Q: The target is a TIGR02301 family protein.

Target sequence: MLKSISVPICLAAVLTAVPSQAQTQEEIENLADAAGSAAADFEACGRSSMARRIKGRFESLAAICASGNAGEDAALNAFSLGYSNRLNDISDQGGTCRGNYQSRFDVIMDGLRRAYKSC

Starting binder sequence: NNDGGPQPSAEAVEKTKKLLAEKQKRAKELQAIVDSGGASEAEKEELEDAQFQIEYIEEQLAEVAAA

A: All structures here are computed, so every effect on binding is a prediction rather than a measurement.

Q: With the starting binder as the reference, what does E45A/E59N/E63I do in the first trial?

A: Predicted affinity decreases sharply. In the reference, binder E45 forms a salt bridge with target R52, binder E63 pairs with target R113 and K117, and binder E59 grazes target R57. The variant cannot be placed reliably on the target, plausibly because it removes acids that complement a basic surface.

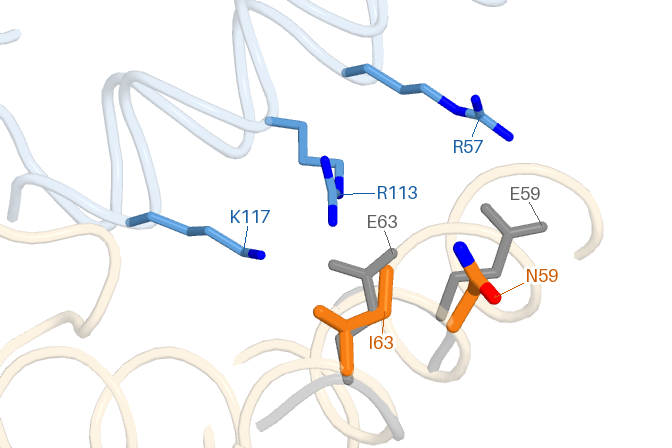
E63I and E59N overlaid on the reference pose near target R57, R113 and K117, with old side chains gray, new ones orange and target residues blue. Dashes in these pictures mark polar contacts in a single prediction; a bond that most other predictions lack is treated as absent in the text.

Q: What about P8L/S9D/E63R?

A: It is a much poorer predicted binder, with no dependable binding position. Binder P8 normally rests against target Y116 and K117, and binder S9 hydrogen-bonds to the backbone of target C119. Arginine at binder position 63 would also face two positive residues. Repulsion or a disturbed loop could each contribute.

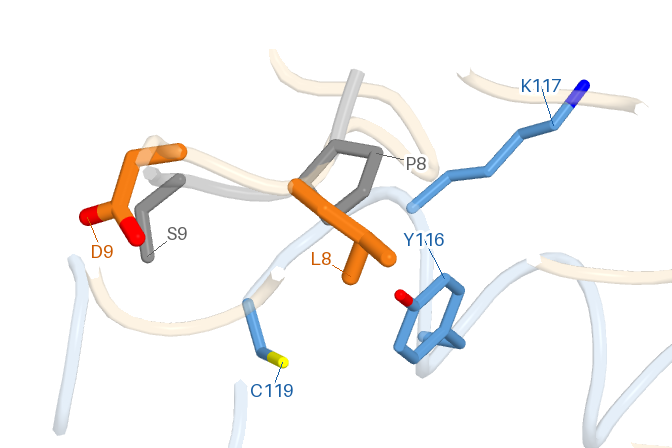
P8L and S9D overlaid on the reference pose beside target Y116, K117 and C119.

Q: How does Q7D/E45Y/Y56I fare?

A: It scores far below the reference. Binder Q7 only brushes target K117, but the other changes remove the acid paired with target R52 and the ring lying against target R57. Those seem the likelier causes, though the variant's placement is too uncertain to show new contacts.

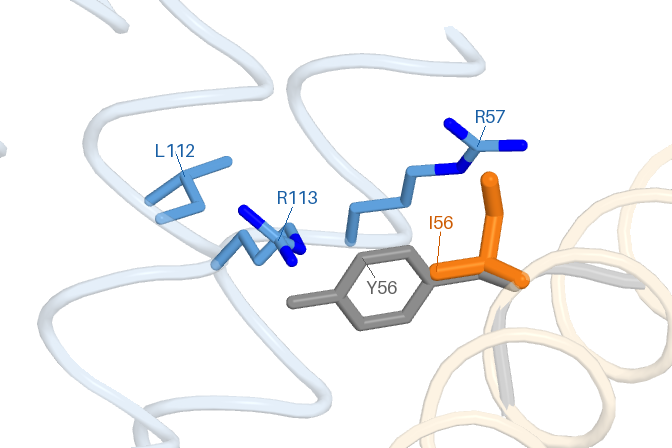
Y56I superimposed on the reference pose with target R57, L112 and R113.

Q: And E63S alone?

A: It is predicted to destabilize the complex greatly, leaving no trustworthy pose. Serine is short and neutral, so it cannot reproduce the salt bridges to target R113 and K117. This isolated change suggests that the starting interface depends heavily on that glutamate.

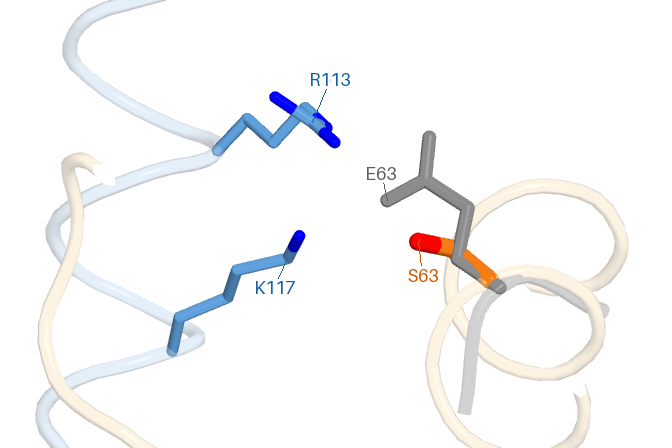
E63S superimposed on the reference pose near target R113 and K117.

Q: What happens with S9Y?

A: Predicted affinity decreases steeply, and no clear docking arrangement emerges. Binder S9 holds the loop against the backbone of target C119 through hydrogen bonds. A bulky tyrosine may be unable to sit so close to the end of the target chain.

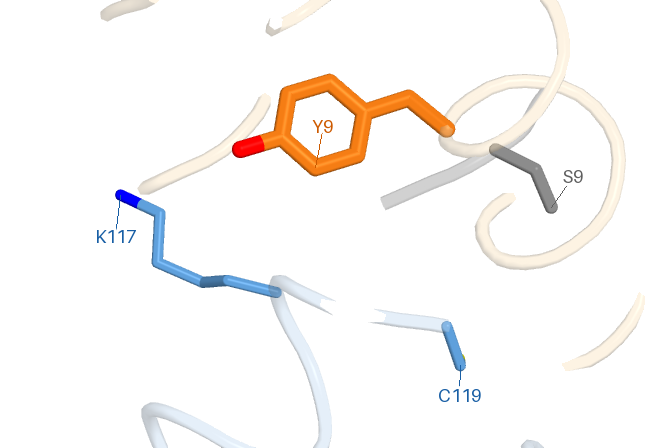
S9Y beside target K117 and C119.

Q: How does A12L/V13Y/K15P compare?

A: It scores well below the reference, without a reliable pose. In the first helix, binder A12 touches target C119, binder V13 skims target Y116, and binder K15 leans on target I64. Proline tends to break helices, making K15P a suspect, but the two larger side chains could also interfere.

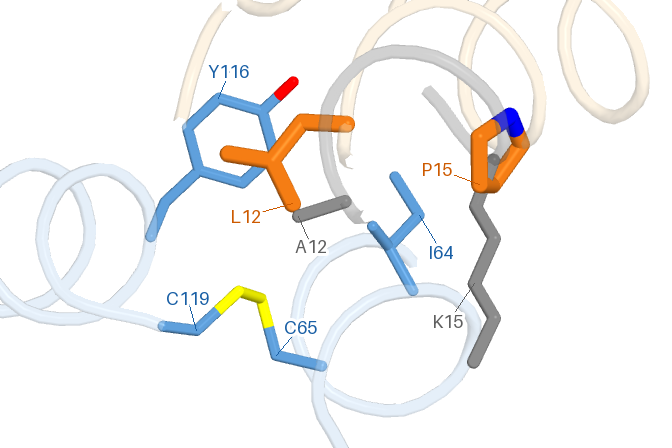
A12L and K15P with target I64, C65, Y116 and C119.

Q: What comes of L19F/Q53L/E63R?

A: This is a far poorer predicted binder, and its contacts are unresolved. Originally, binder L19 lies against target S60 and I64, and binder Q53 against target G56. Given E63S, losing the glutamate could be enough, so the trial says little about the other changes.

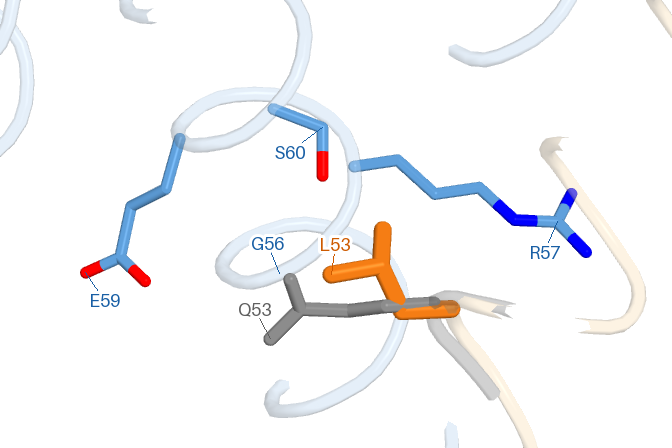
Q53L laid onto the reference pose by target G56, R57, E59 and S60.

Q: What does A12I do?

A: Predicted affinity increases greatly, and this variant becomes the reference. Alanine packs only against target C119, whereas isoleucine also reaches target Y116, probably filling a hydrophobic space that a methyl group leaves open.

Other contacts adjust. Binder K15 gains a hydrogen bond to the backbone of target I64, while binder S9 loses one to target C119 and binder L19 leaves target S60. Binder D49 switches its salt bridge from target R52 to K55, ending up near the like charge of target E59.

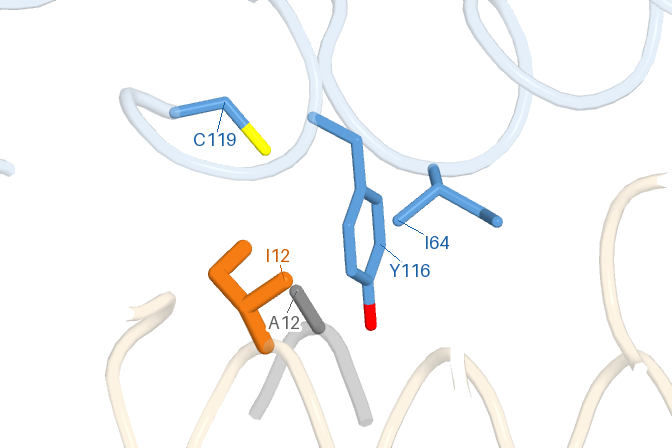
A12I among target I64, Y116 and C119.

Q: With A12I carried forward, what about Q7M?

A: Predicted affinity is essentially unchanged, so the reference stays. Glutamine and methionine both make only glancing contact with target K117, suggesting that this loop position contributes little.

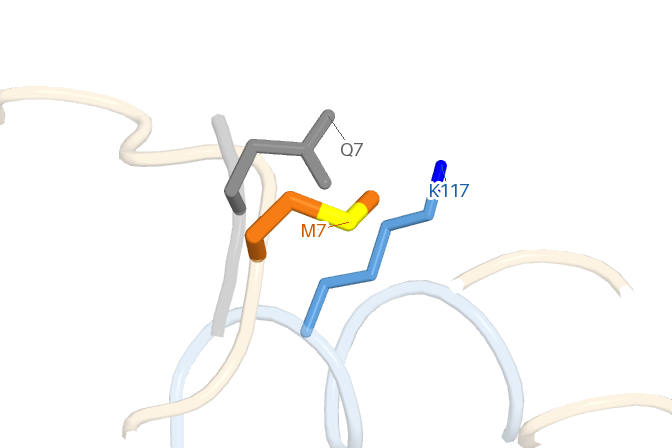
Q7M next to target K117.

Q: How does F52Y/I57L/Q60L turn out?

A: It scores far below the reference. The ring at binder position 52 still meets target R52 and R53, and binder L60 still meets target Y116. However, binder I57 sits against target S60, whereas leucine only grazes target S60 and I64. Binder Q53 also loses its backbone hydrogen bond to target S60, and binder E55 its packing against target R57. The second helix may fit less snugly, though no single change can be blamed.

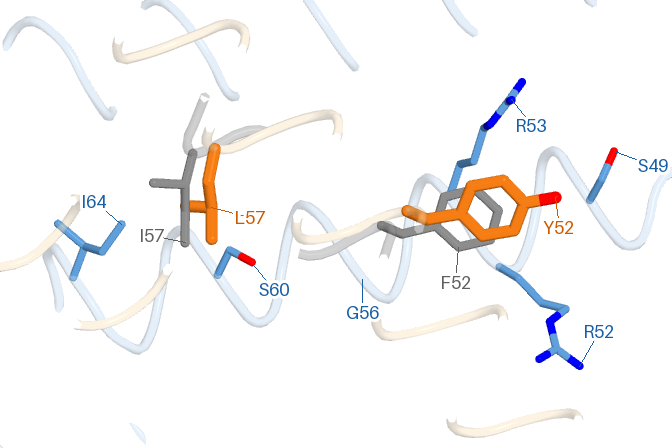
F52Y and I57L with target R52, R53, S60 and I64.

Q: What is the effect of L19E/E55N/Y56Q?

A: Together they are predicted to destabilize the complex strongly. Binder E55 forms salt bridges with target R53 and R57, while asparagine finds no lasting partner. Binder Y56 nestles among target R57, S60, L61 and L112, while glutamine touches target G56 and hydrogen-bonds to R57 but misses both leucines. Binder E19 puts a charge against nonpolar target A63 and I64. Each is a plausible cost.

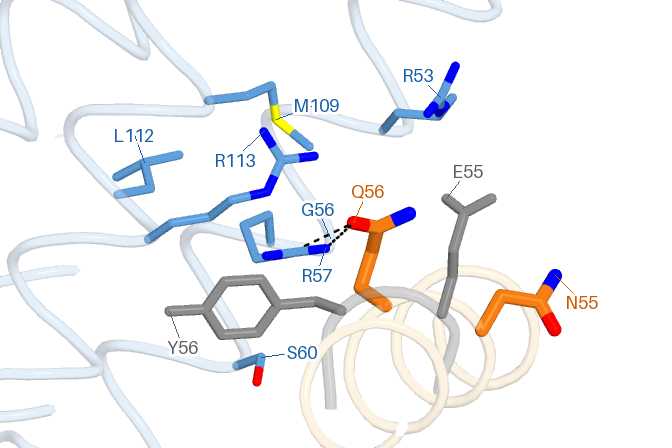
Y56Q and E55N near target R53, G56, R57, S60 and L112.

Q: And K15R/E48N/Y56L?

A: It scores about level with the reference and is not kept. Binder R15 preserves lysine's contacts with target I64, and binder N48 replaces a salt bridge to target R52 with a hydrogen bond. The binder shifts, with its L56 against target R53 and G56, away from the tyrosine's site. Binder T16 loses packing with target Y116, but binder P8 gains target K117 and binder L19 gains target S60 and A63. These gains may offset the losses.

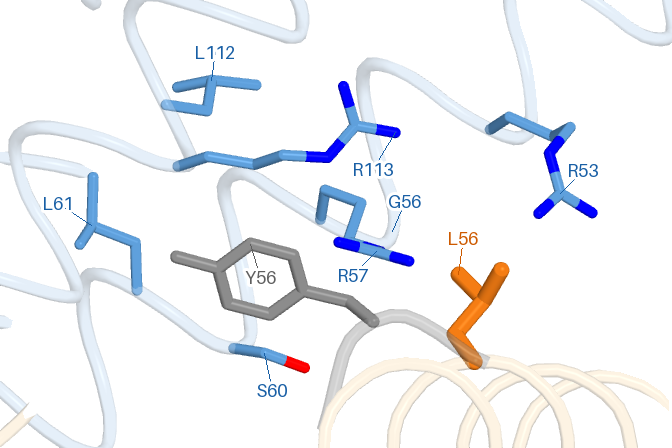
Y56L with target R53, G56, R57, L61 and L112.

Q: Where does I12A/D49N/Q60L land?

A: It is a much poorer predicted binder. Back at alanine, binder position 12 no longer reaches target Y116, and binder K15 loses its hydrogen bond to target I64, although binder S9 regains its bonds to target C119. Binder N49 hydrogen-bonds to target E59, and binder L60 stays against target Y116. Undoing A12I is the likeliest cause, but this trial does not isolate it.

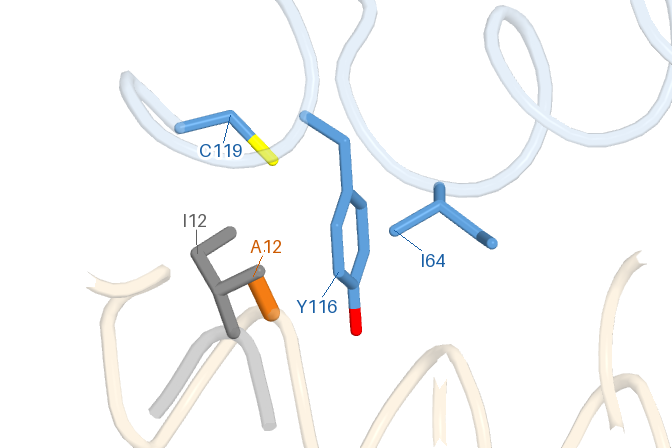
I12A beside target I64, Y116 and C119.

Q: What follows from E48L/F52L/E55Q?

A: There is a large decrease in predicted affinity. Binder L48 touches target R52 without the former salt bridge, and binder L52 still meets target R52 and R53. Binder Q55 merely skims target R53, giving up both of glutamate's salt bridges. Binder Y56 also loses contact with target L61 and its hydrogen bond to target L112. Although binder D49 pairs with target R52 again, the arginine-rich patch seems to need more charge pairing, or a ring to lie against.

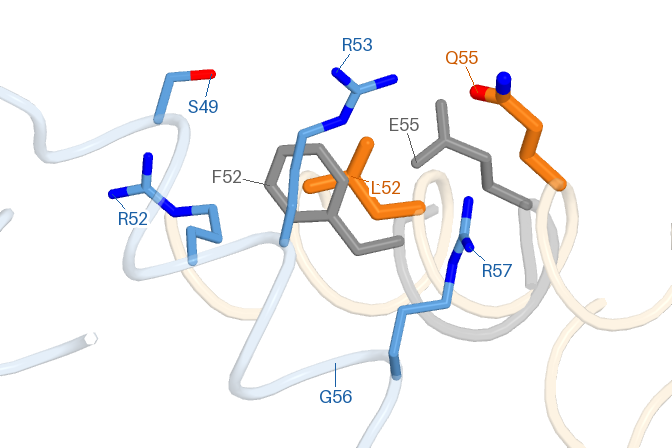
F52L and E55Q facing target R52, R53 and R57.

Q: How about Q53M by itself?

A: It scores far below the reference. Binder Q53 rests on target G56 and hydrogen-bonds to target E59 and, through its backbone, S60. Methionine touches all three but makes neither bond. Nearby, binder E55 loses its salt bridge to target R57, and binder Y56 loses target L61. This position appears to need a hydrogen-bond donor more than added hydrophobic contact.

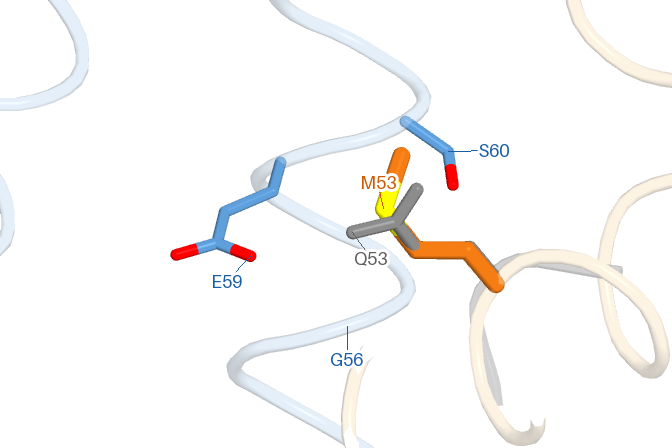
Q53M against target G56, E59 and S60.

Q: What does Q60E do?

A: It is predicted to destabilize the complex substantially. Glutamate keeps the contact with target Y116 and adds target R113, but forms no salt bridge there. The binder shifts and, despite some new contacts, loses the hydrogen bond from its K15 to target I64 and the salt bridges from its E48 to target R52 and its D49 to target K55. An extra acid near basic residues can apparently upset the wider fit.

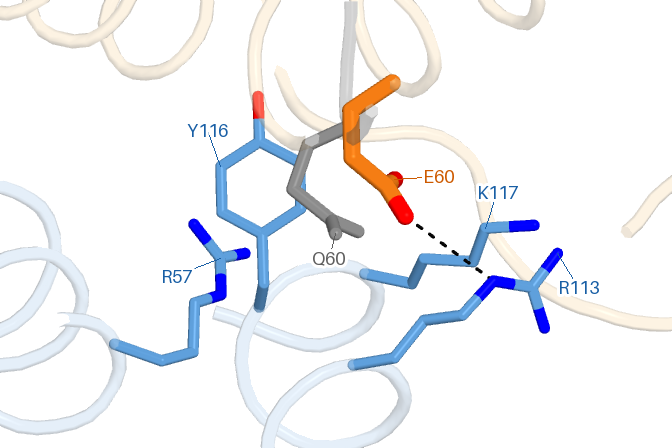
Q60E near target R57, R113, Y116 and K117.

Q: How does D49N/Q53K/Y56F fare?

A: It is a better predicted binder and becomes the reference. Binder N49 gives up the salt bridge to target K55 but replaces a like-charge encounter with target E59 with a hydrogen bond. Binder K53 forms a salt bridge with that same glutamate, keeping the contact with target G56 and the backbone bond to target S60. Binder F56 loses tyrosine's hydrogen bond to the backbone of target L112 yet still sits among target R57, S60, L61 and L112. Better charge matching around target E59 is a reasonable explanation, though the three changes are not separated.

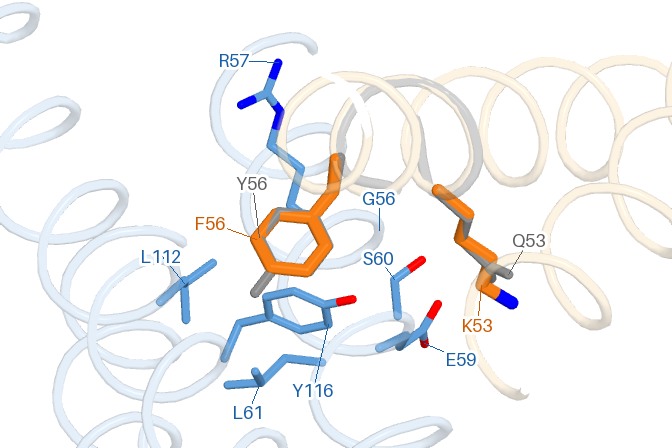
Y56F and Q53K with target G56, R57, E59, S60, L61 and L112.

Q: Which design is best overall?

A: The one carrying A12I/D49N/Q53K/Y56F, which scores far above the start and has a confidently predicted interface.

Its sequence: NNDGGPQPSAEIVEKTKKLLAEKQKRAKELQAIVDSGGASEAEKEELENAQFKIEFIEEQLAEVAAA

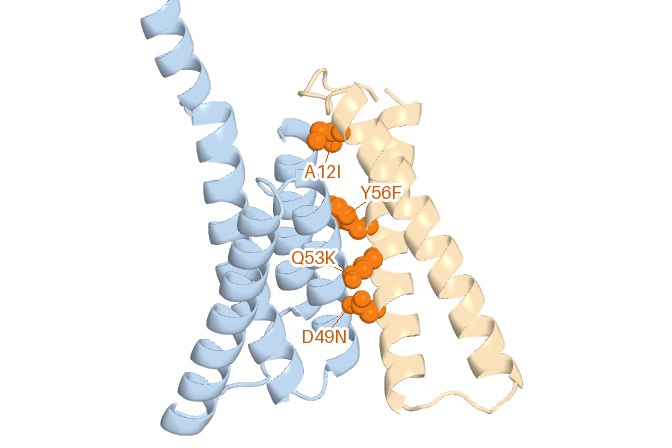
The whole final complex, with the target pale blue, the binder pale orange and the side chains changed by A12I/D49N/Q53K/Y56F as orange spheres.

Q: What does this target want from a binder?

A: On the binder's first helix, the predictions favor isoleucine at position 12 against target Y116 and C119, the clearest single gain, with binder K15, T16 and L19 gathered around target I64.

On the second helix, they favor matched charges: binder E48, E55 and E59 facing target R52, R53 and R57, and binder E63 facing target R113 and K117. The target's own E59 suits donors such as binder N49 and K53. Between these, binder F52 lies against arginines, binder F56 reaches target L61 and L112, and binder I57 and Q60 meet target S60 and Y116, respectively. Much of this rests on combined changes, and one combination tolerates asparagine at binder position 48 and leucine at 56.

The predictions argue most directly against removing the acid at binder position 63, adding one at 60, putting methionine at 53 or putting tyrosine at 9.